# A minibinder against a Pleosporales ubiquitin-like protease family protein

The target is a ubiquitin-like protease family profile domain-containing protein from the fungal order Pleosporales; the sequence used may be just one domain of it. Its binding site consists mostly of loops, bordered by strands and a little helix.

Target sequence: MSTVTELLEDWSIYVIMSLRGANPGFHWGLFVPTNKPQGYVWHATNVGGGWTMEEKITSGIPNSMSLCLAFKVGTVNSSNWDTLRSTLHQVPAEGQPSPNTGEDFSCRTWVEDSLLALHNASIIQLSKAIQTIEEDVLRVAESNRRPVESGTGAAMIWNQTGFTTTST

Starting minibinder, 73 residues: GLSDEELAAALRHIPKGRLRELARNADDPELVGLFAFIFEGEPDSTAEEVVRRMSPEVREAFARLLEEHPDLQ

All structures and binding outcomes here are computed predictions, and none comes from an assay.

In the starting model, the binder loop from E42 to T46 lies against target K56, T58 and the stretch from G60 to S66. Binder K16, I38 and A47 gather around target M65, while binder F39 and R20 reach target G21 and N23, respectively. Mutations always refer to the binder, and each variant is compared with the incumbent, the best design so far.

## The binder loop and its surrounding helices

With I38V and D44E, the binder is predicted to hold the target far more loosely. In the incumbent, I38 in helix 3 rests on target M65. Loop residue D44 forms a salt bridge with target K56, hydrogen-bonds to T58 and fits against T58, G60 and I61. The variant has no reliable pose, and this pairing cannot separate the mutations' effects.

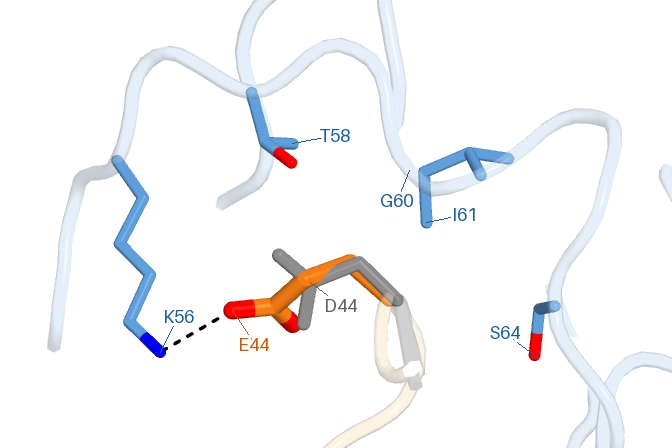
D44E near target K56, T58, G60, I61 and S64, with the old side chain gray, the new one orange and target residues blue. In every panel, a dashed line is a polar contact in that particular model; the text goes by what most predictions agree on, which may be fewer bonds.

The sequence containing D44Q alone also binds far more loosely in the model, which cannot place it with confidence. Glutamine can still hydrogen-bond, but it is longer than aspartate and has no charge to pair with target K56. Either difference could matter.

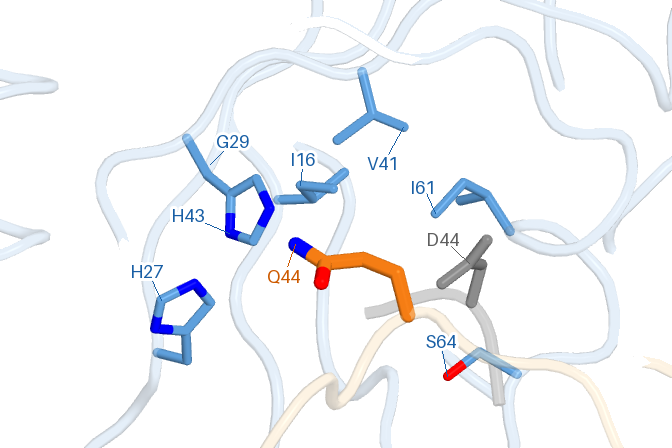
D44Q with target residues including H43, I61 and S64.

R12I probably leaves predicted binding about as tight as before. The helix 1 arginine only grazes target M65, S150 and G151, and isoleucine still grazes the latter two. Binder P43 gains contact with target H43, without evident benefit. Position 12 appears peripheral, and the mutation is not kept.

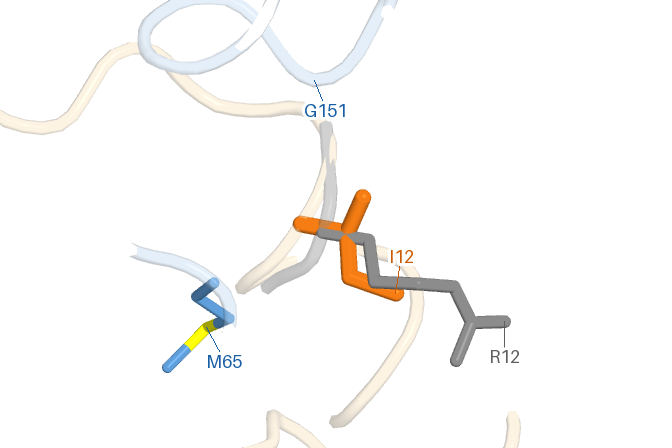
R12I beside target M65 and G151.

Given E42F, the model expects diminished binding. This loop glutamate lies near the like charge of target E54, but it also forms a salt bridge with target K56 and a backbone hydrogen bond to S66. The variant's placement is uncertain. Losing the salt bridge plausibly costs more than removing the repulsion saves.

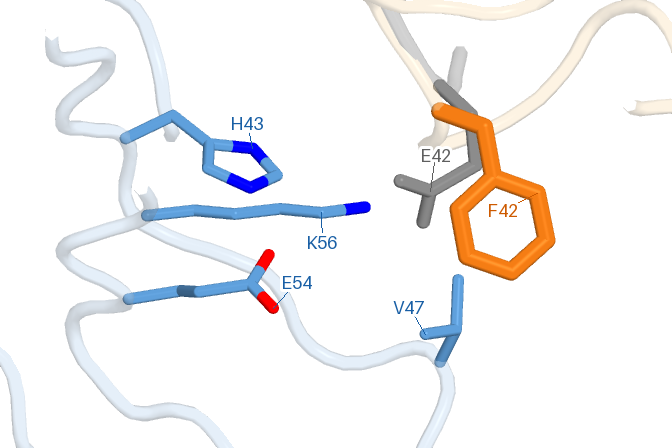
E42F among target H43, V47, E54 and K56.

As for T46I, predicted binding is far looser. The loop threonine sits against target G60 and N63, and no dependable pose emerges with isoleucine. Both side chains are β-branched, so the extra bulk or missing hydroxyl may be what suits this polar spot poorly.

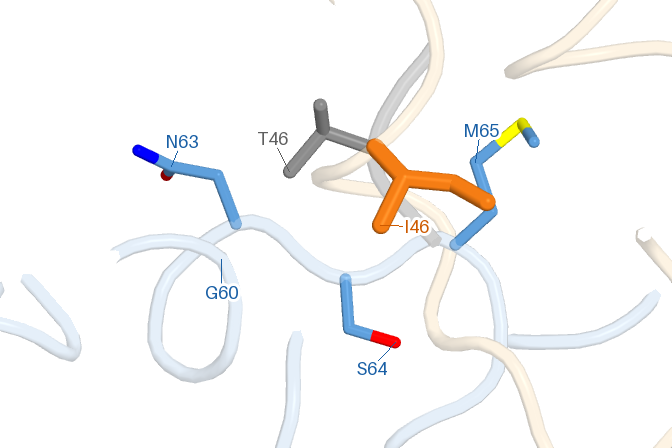
T46I laid onto the earlier design's pose, near target G60, N63, S64 and M65.

The variant containing V50A is computed to bind with about the same tightness. Valine and alanine alike merely brush target M65 from helix 4, suggesting that bulk here contributes little. The starting design remains the incumbent.

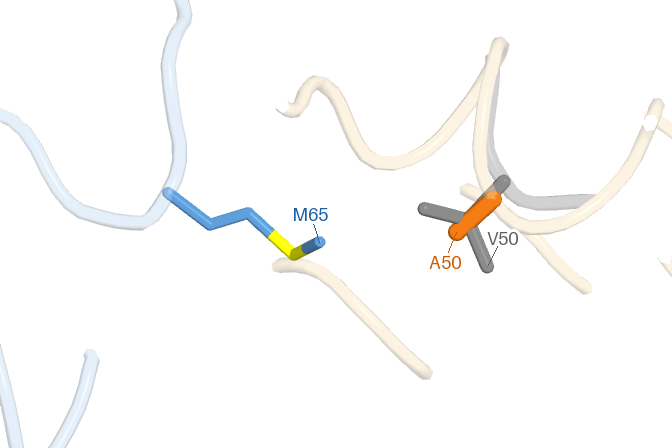
V50A beside target M65.

Together, F39L and A47V are expected to leave the binder holding on far less tightly. Beforehand, F39 in helix 3 covers target G21, and A47 in helix 4 meets target M65. Afterwards, the model finds no convincing arrangement. Valine might crowd the methionine, but the loss cannot be assigned to either mutation.

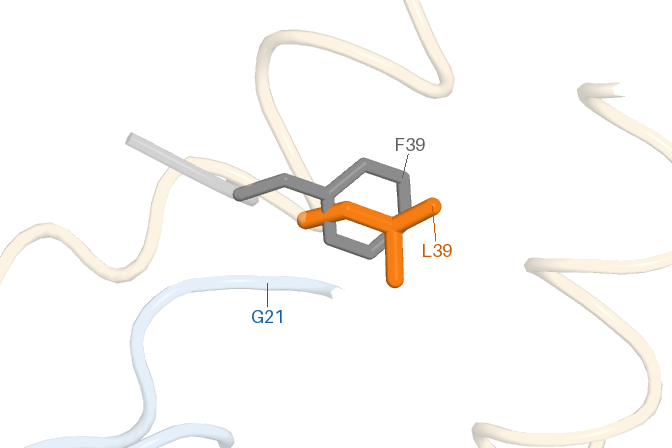
F39L beside target G21.

Given D44E by itself, predicted binding is greatly diminished and the pose is again unreliable. This mutation is therefore enough to cause a large loss without I38V. Glutamate keeps the charge but adds a methylene, which suggests that engaging target K56 and T58 while fitting against G60 and I61 depends on aspartate's short reach.

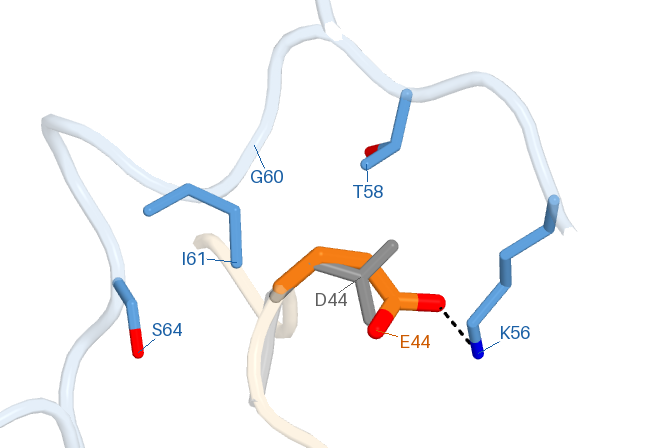
D44E with target K56, T58, G60, I61 and S64.

## Helix 2 and the loop

With K16R and S45D, the binder is predicted to bind more loosely. In helix 2, R16 keeps the contact with target M65 and adds a main-chain hydrogen bond with target E149. In the loop, D45 retains serine's main-chain bond with M65. Binder R20 and P43 gain contacts with target A22 and H43, respectively, while binder I38 comes off M65. That lost packing, or another acid in an acidic loop, may outweigh the gains. Neither mutation is kept.

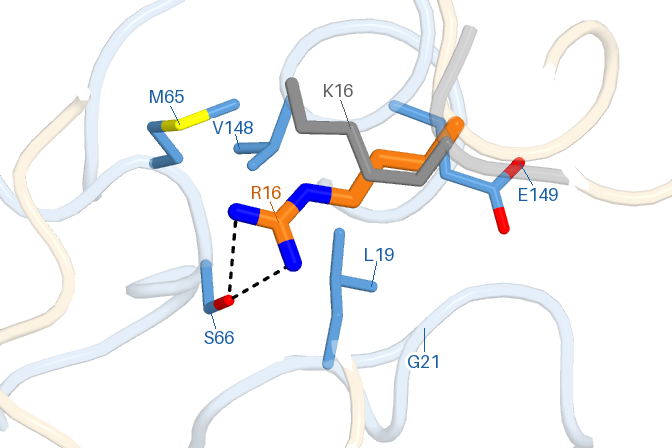
K16R near target L19, M65, V148 and E149.

The sequence containing R20E binds more tightly in the model and becomes the incumbent. The helix 2 arginine hydrogen-bonds to target N23, whereas glutamate only skims target A22. Elsewhere, binder K16 gains hydrogen bonds with target M65, V148 and E149, and binder E42 loses its bond to target S66. The benefit may be indirect, with helix 2 settling more favorably once the arginine is replaced.

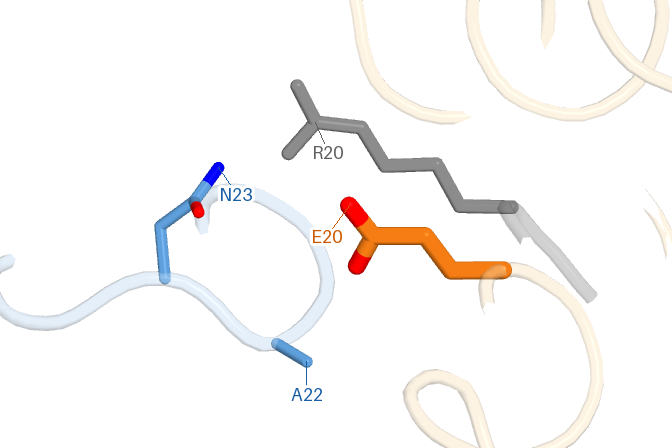
R20E beside target A22 and N23.

S45V probably tightens binding further, according to the prediction, and it is carried forward with R20E. Valine preserves the loop's main-chain hydrogen bond with target M65, while binder V50 loses its packing against that residue. These contacts do not explain the gain. One possibility is that a β-branched side chain steadies the backbone in an extended shape.

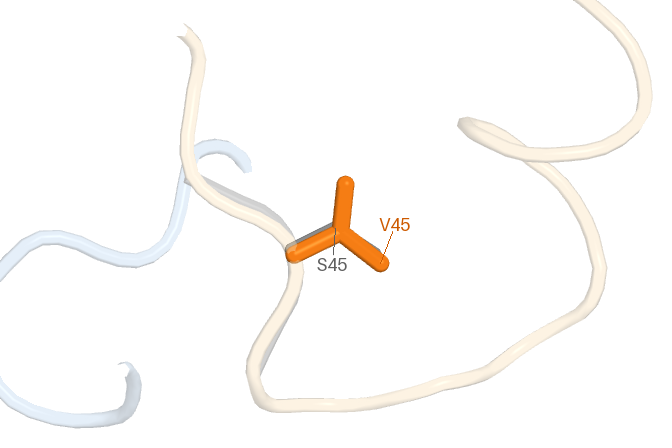
S45V, with no target residue close enough to be drawn.

Given L11Y and P43L, the model expects much weaker binding. In the incumbent, L11 in helix 1 leans on target M65, while loop residue P43 nestles against target I16 and I61 and makes a backbone hydrogen bond to S64. The variant cannot be placed reliably. Both replacements add bulk, and either could disturb the fit.

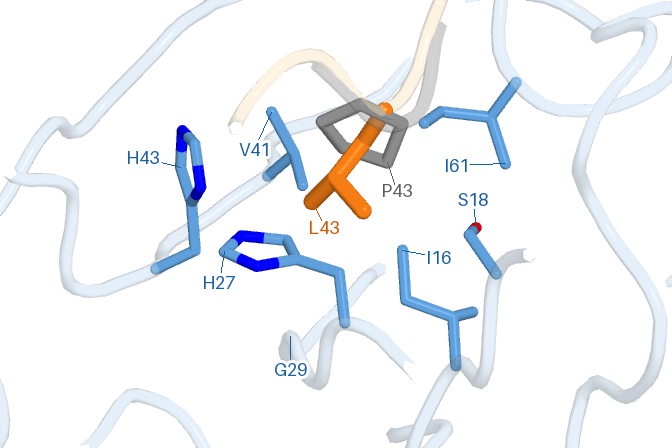
P43L among target residues including I16, H27, H43 and I61.

For K16N with E42W, predicted binding is again far looser. Asparagine keeps a main-chain bond and packing with target E149 but gives up lysine's contacts with target L19, M65 and V148. Tryptophan forfeits the salt bridge with target K56 and scarcely reaches S66. Binder G17 also loses its bond to E149 and binder I38 leaves M65, although binder E20 settles onto target A22. Both mutated positions shed interactions, so both may contribute.

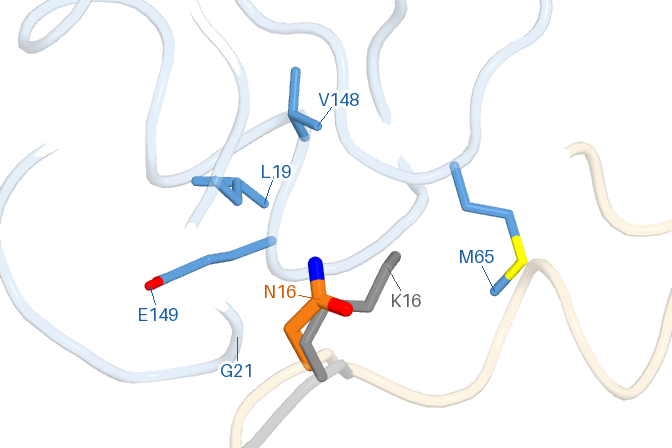
K16N near target L19, G21, M65, V148 and E149.

## Helix 3, the loop and the periphery

The sequence containing F39L and E40Y is predicted to bind more tightly, and both helix 3 mutations join the incumbent. L39 stays against target G21 and adds a main-chain hydrogen bond with it. Where E40 only grazes target V47, Y40 lies against target R20 and G21, a reasonable setting for a flat aromatic ring. Binder E42 and P43 gain contacts with target H43, while binder L11 and K16 lose packing on target M65 and K16 loses its bond to V148.

Neither mutation earns the credit alone. Leucine is evidently acceptable at position 39 here, which casts suspicion on A47V in the earlier pairing, though the background differs.

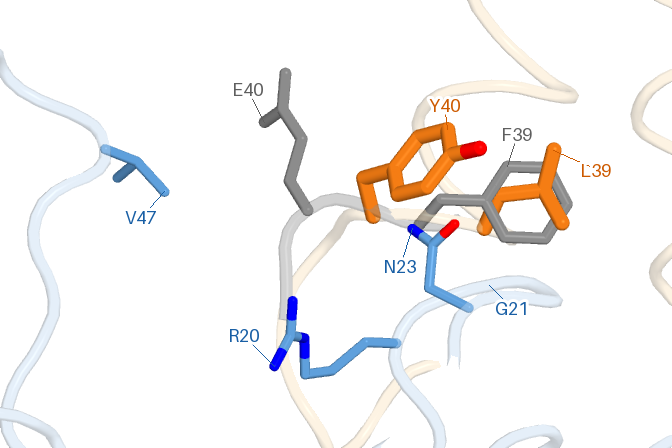
F39L and E40Y with target R20, G21, N23 and V47.

P43L alone is expected to leave the binder attached far less tightly. Leucine keeps proline's contact with target H43 and its backbone bond to S64, and also reaches target V41 and I61. In helix 2, however, binder K16 loses target L19 and its hydrogen bond to M65, despite regaining packing there, and binder E20 loses its bond to target A22. Proline's compact, rigid ring may set a loop shape that lets the rest of the binder seat well.

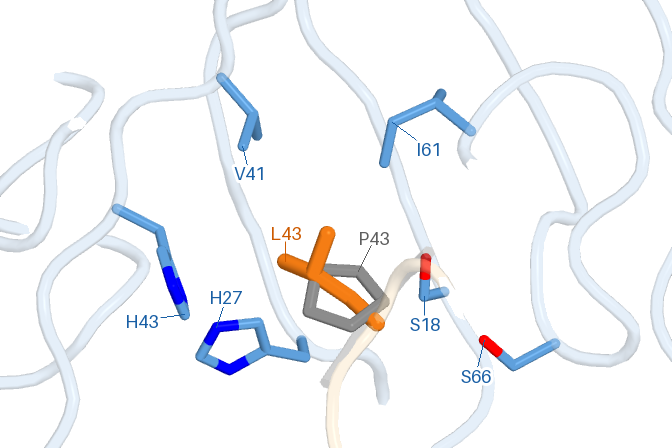
P43L among target S18, H27, V41, H43, I61 and S66.

Given E20R together with P43L, expected binding is greatly diminished. The restored arginine touches target A22 and hydrogen-bonds to N23 in place of glutamate's bond to the A22 backbone. Leucine makes the same contacts as it does alone, while binder Y40 leaves target G21 and binder E42 loses its bond to target H43. Reverting position 20 does not rescue P43L.

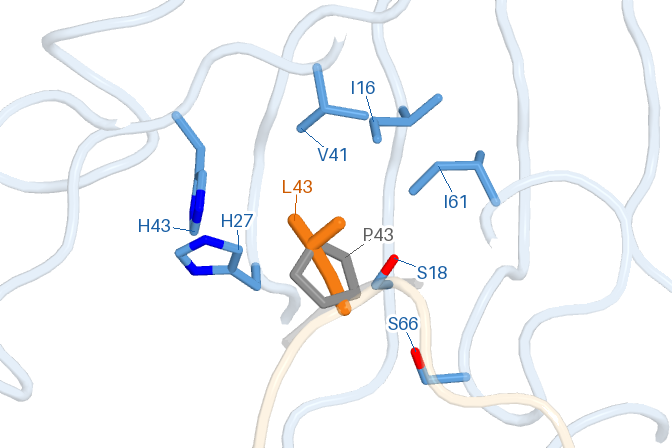
P43L with target residues including I16, V41, H43 and I61.

With Y40K and D44H, the binder is modelled as binding far more loosely, with no trustworthy pose. Lysine replaces the ring lying on target R20 and G21 with a positive charge that the arginine could repel. Histidine removes the small acid paired with target K56 and T58. The result agrees with the other changes at position 44, but the share due to Y40K is unknown.

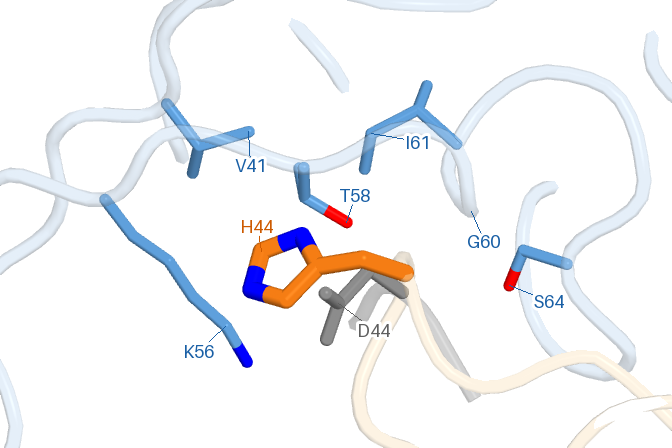
D44H laid onto the earlier design's pose, near target K56, T58, G60 and I61.

The variant containing E67R has essentially unchanged predicted affinity. Neither side chain makes lasting contact with the target from helix 5, which likely explains why reversing the charge is tolerated. Binder K16 regains packing on target M65, but the incumbent stands.

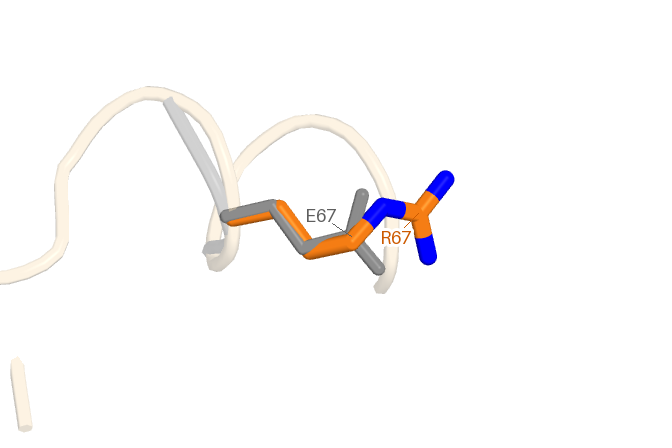
E67R, with no target residue near enough to be drawn.

## The whole interface

The best design overall carries R20E, F39L, E40Y and S45V. It is predicted to bind far better than the starting design, and its interface is modelled with confidence.

Final sequence: GLSDEELAAALRHIPKGRLEELARNADDPELVGLFAFILYGEPDVTAEEVVRRMSPEVREAFARLLEEHPDLQ

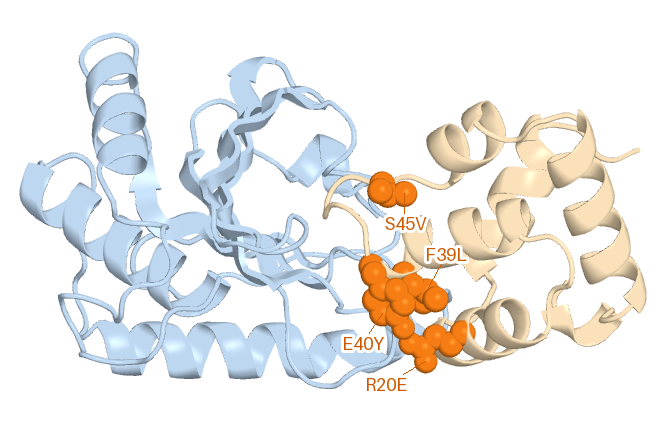
The final complex, with the target pale blue, the binder pale orange and side chains that differ from the start as orange spheres.

## What the target wants from a binder

Above all, the predictions favor a closely fitted binder loop. Position 44 calls for aspartate to meet target K56 and T58, and even glutamate fares badly. Around it, they favor glutamate at 42 for target K56 and H43, proline at 43 beside H43 and S64, and threonine at 46 against G60 and N63. Valine is preferred to serine at 45, where the backbone pairs with target M65.

On the binder's helices, the favored design keeps I38 and a small A47 against target M65, with the long K16 reaching target L19, M65 and E149. Glutamate does better than arginine at binder position 20, and the L39 and Y40 pair suits the surface at target R20 and G21. The evidence for binder positions 16, 38, 39, 40 and 47 comes only from paired mutations and is less certain.

The predictions argue against lengthening or neutralizing D44, putting an aromatic residue at 42, or placing larger hydrophobic side chains at 43 or 46, even when local contacts increase. The changes tried at peripheral binder positions 12, 50 and 67 make little predicted difference.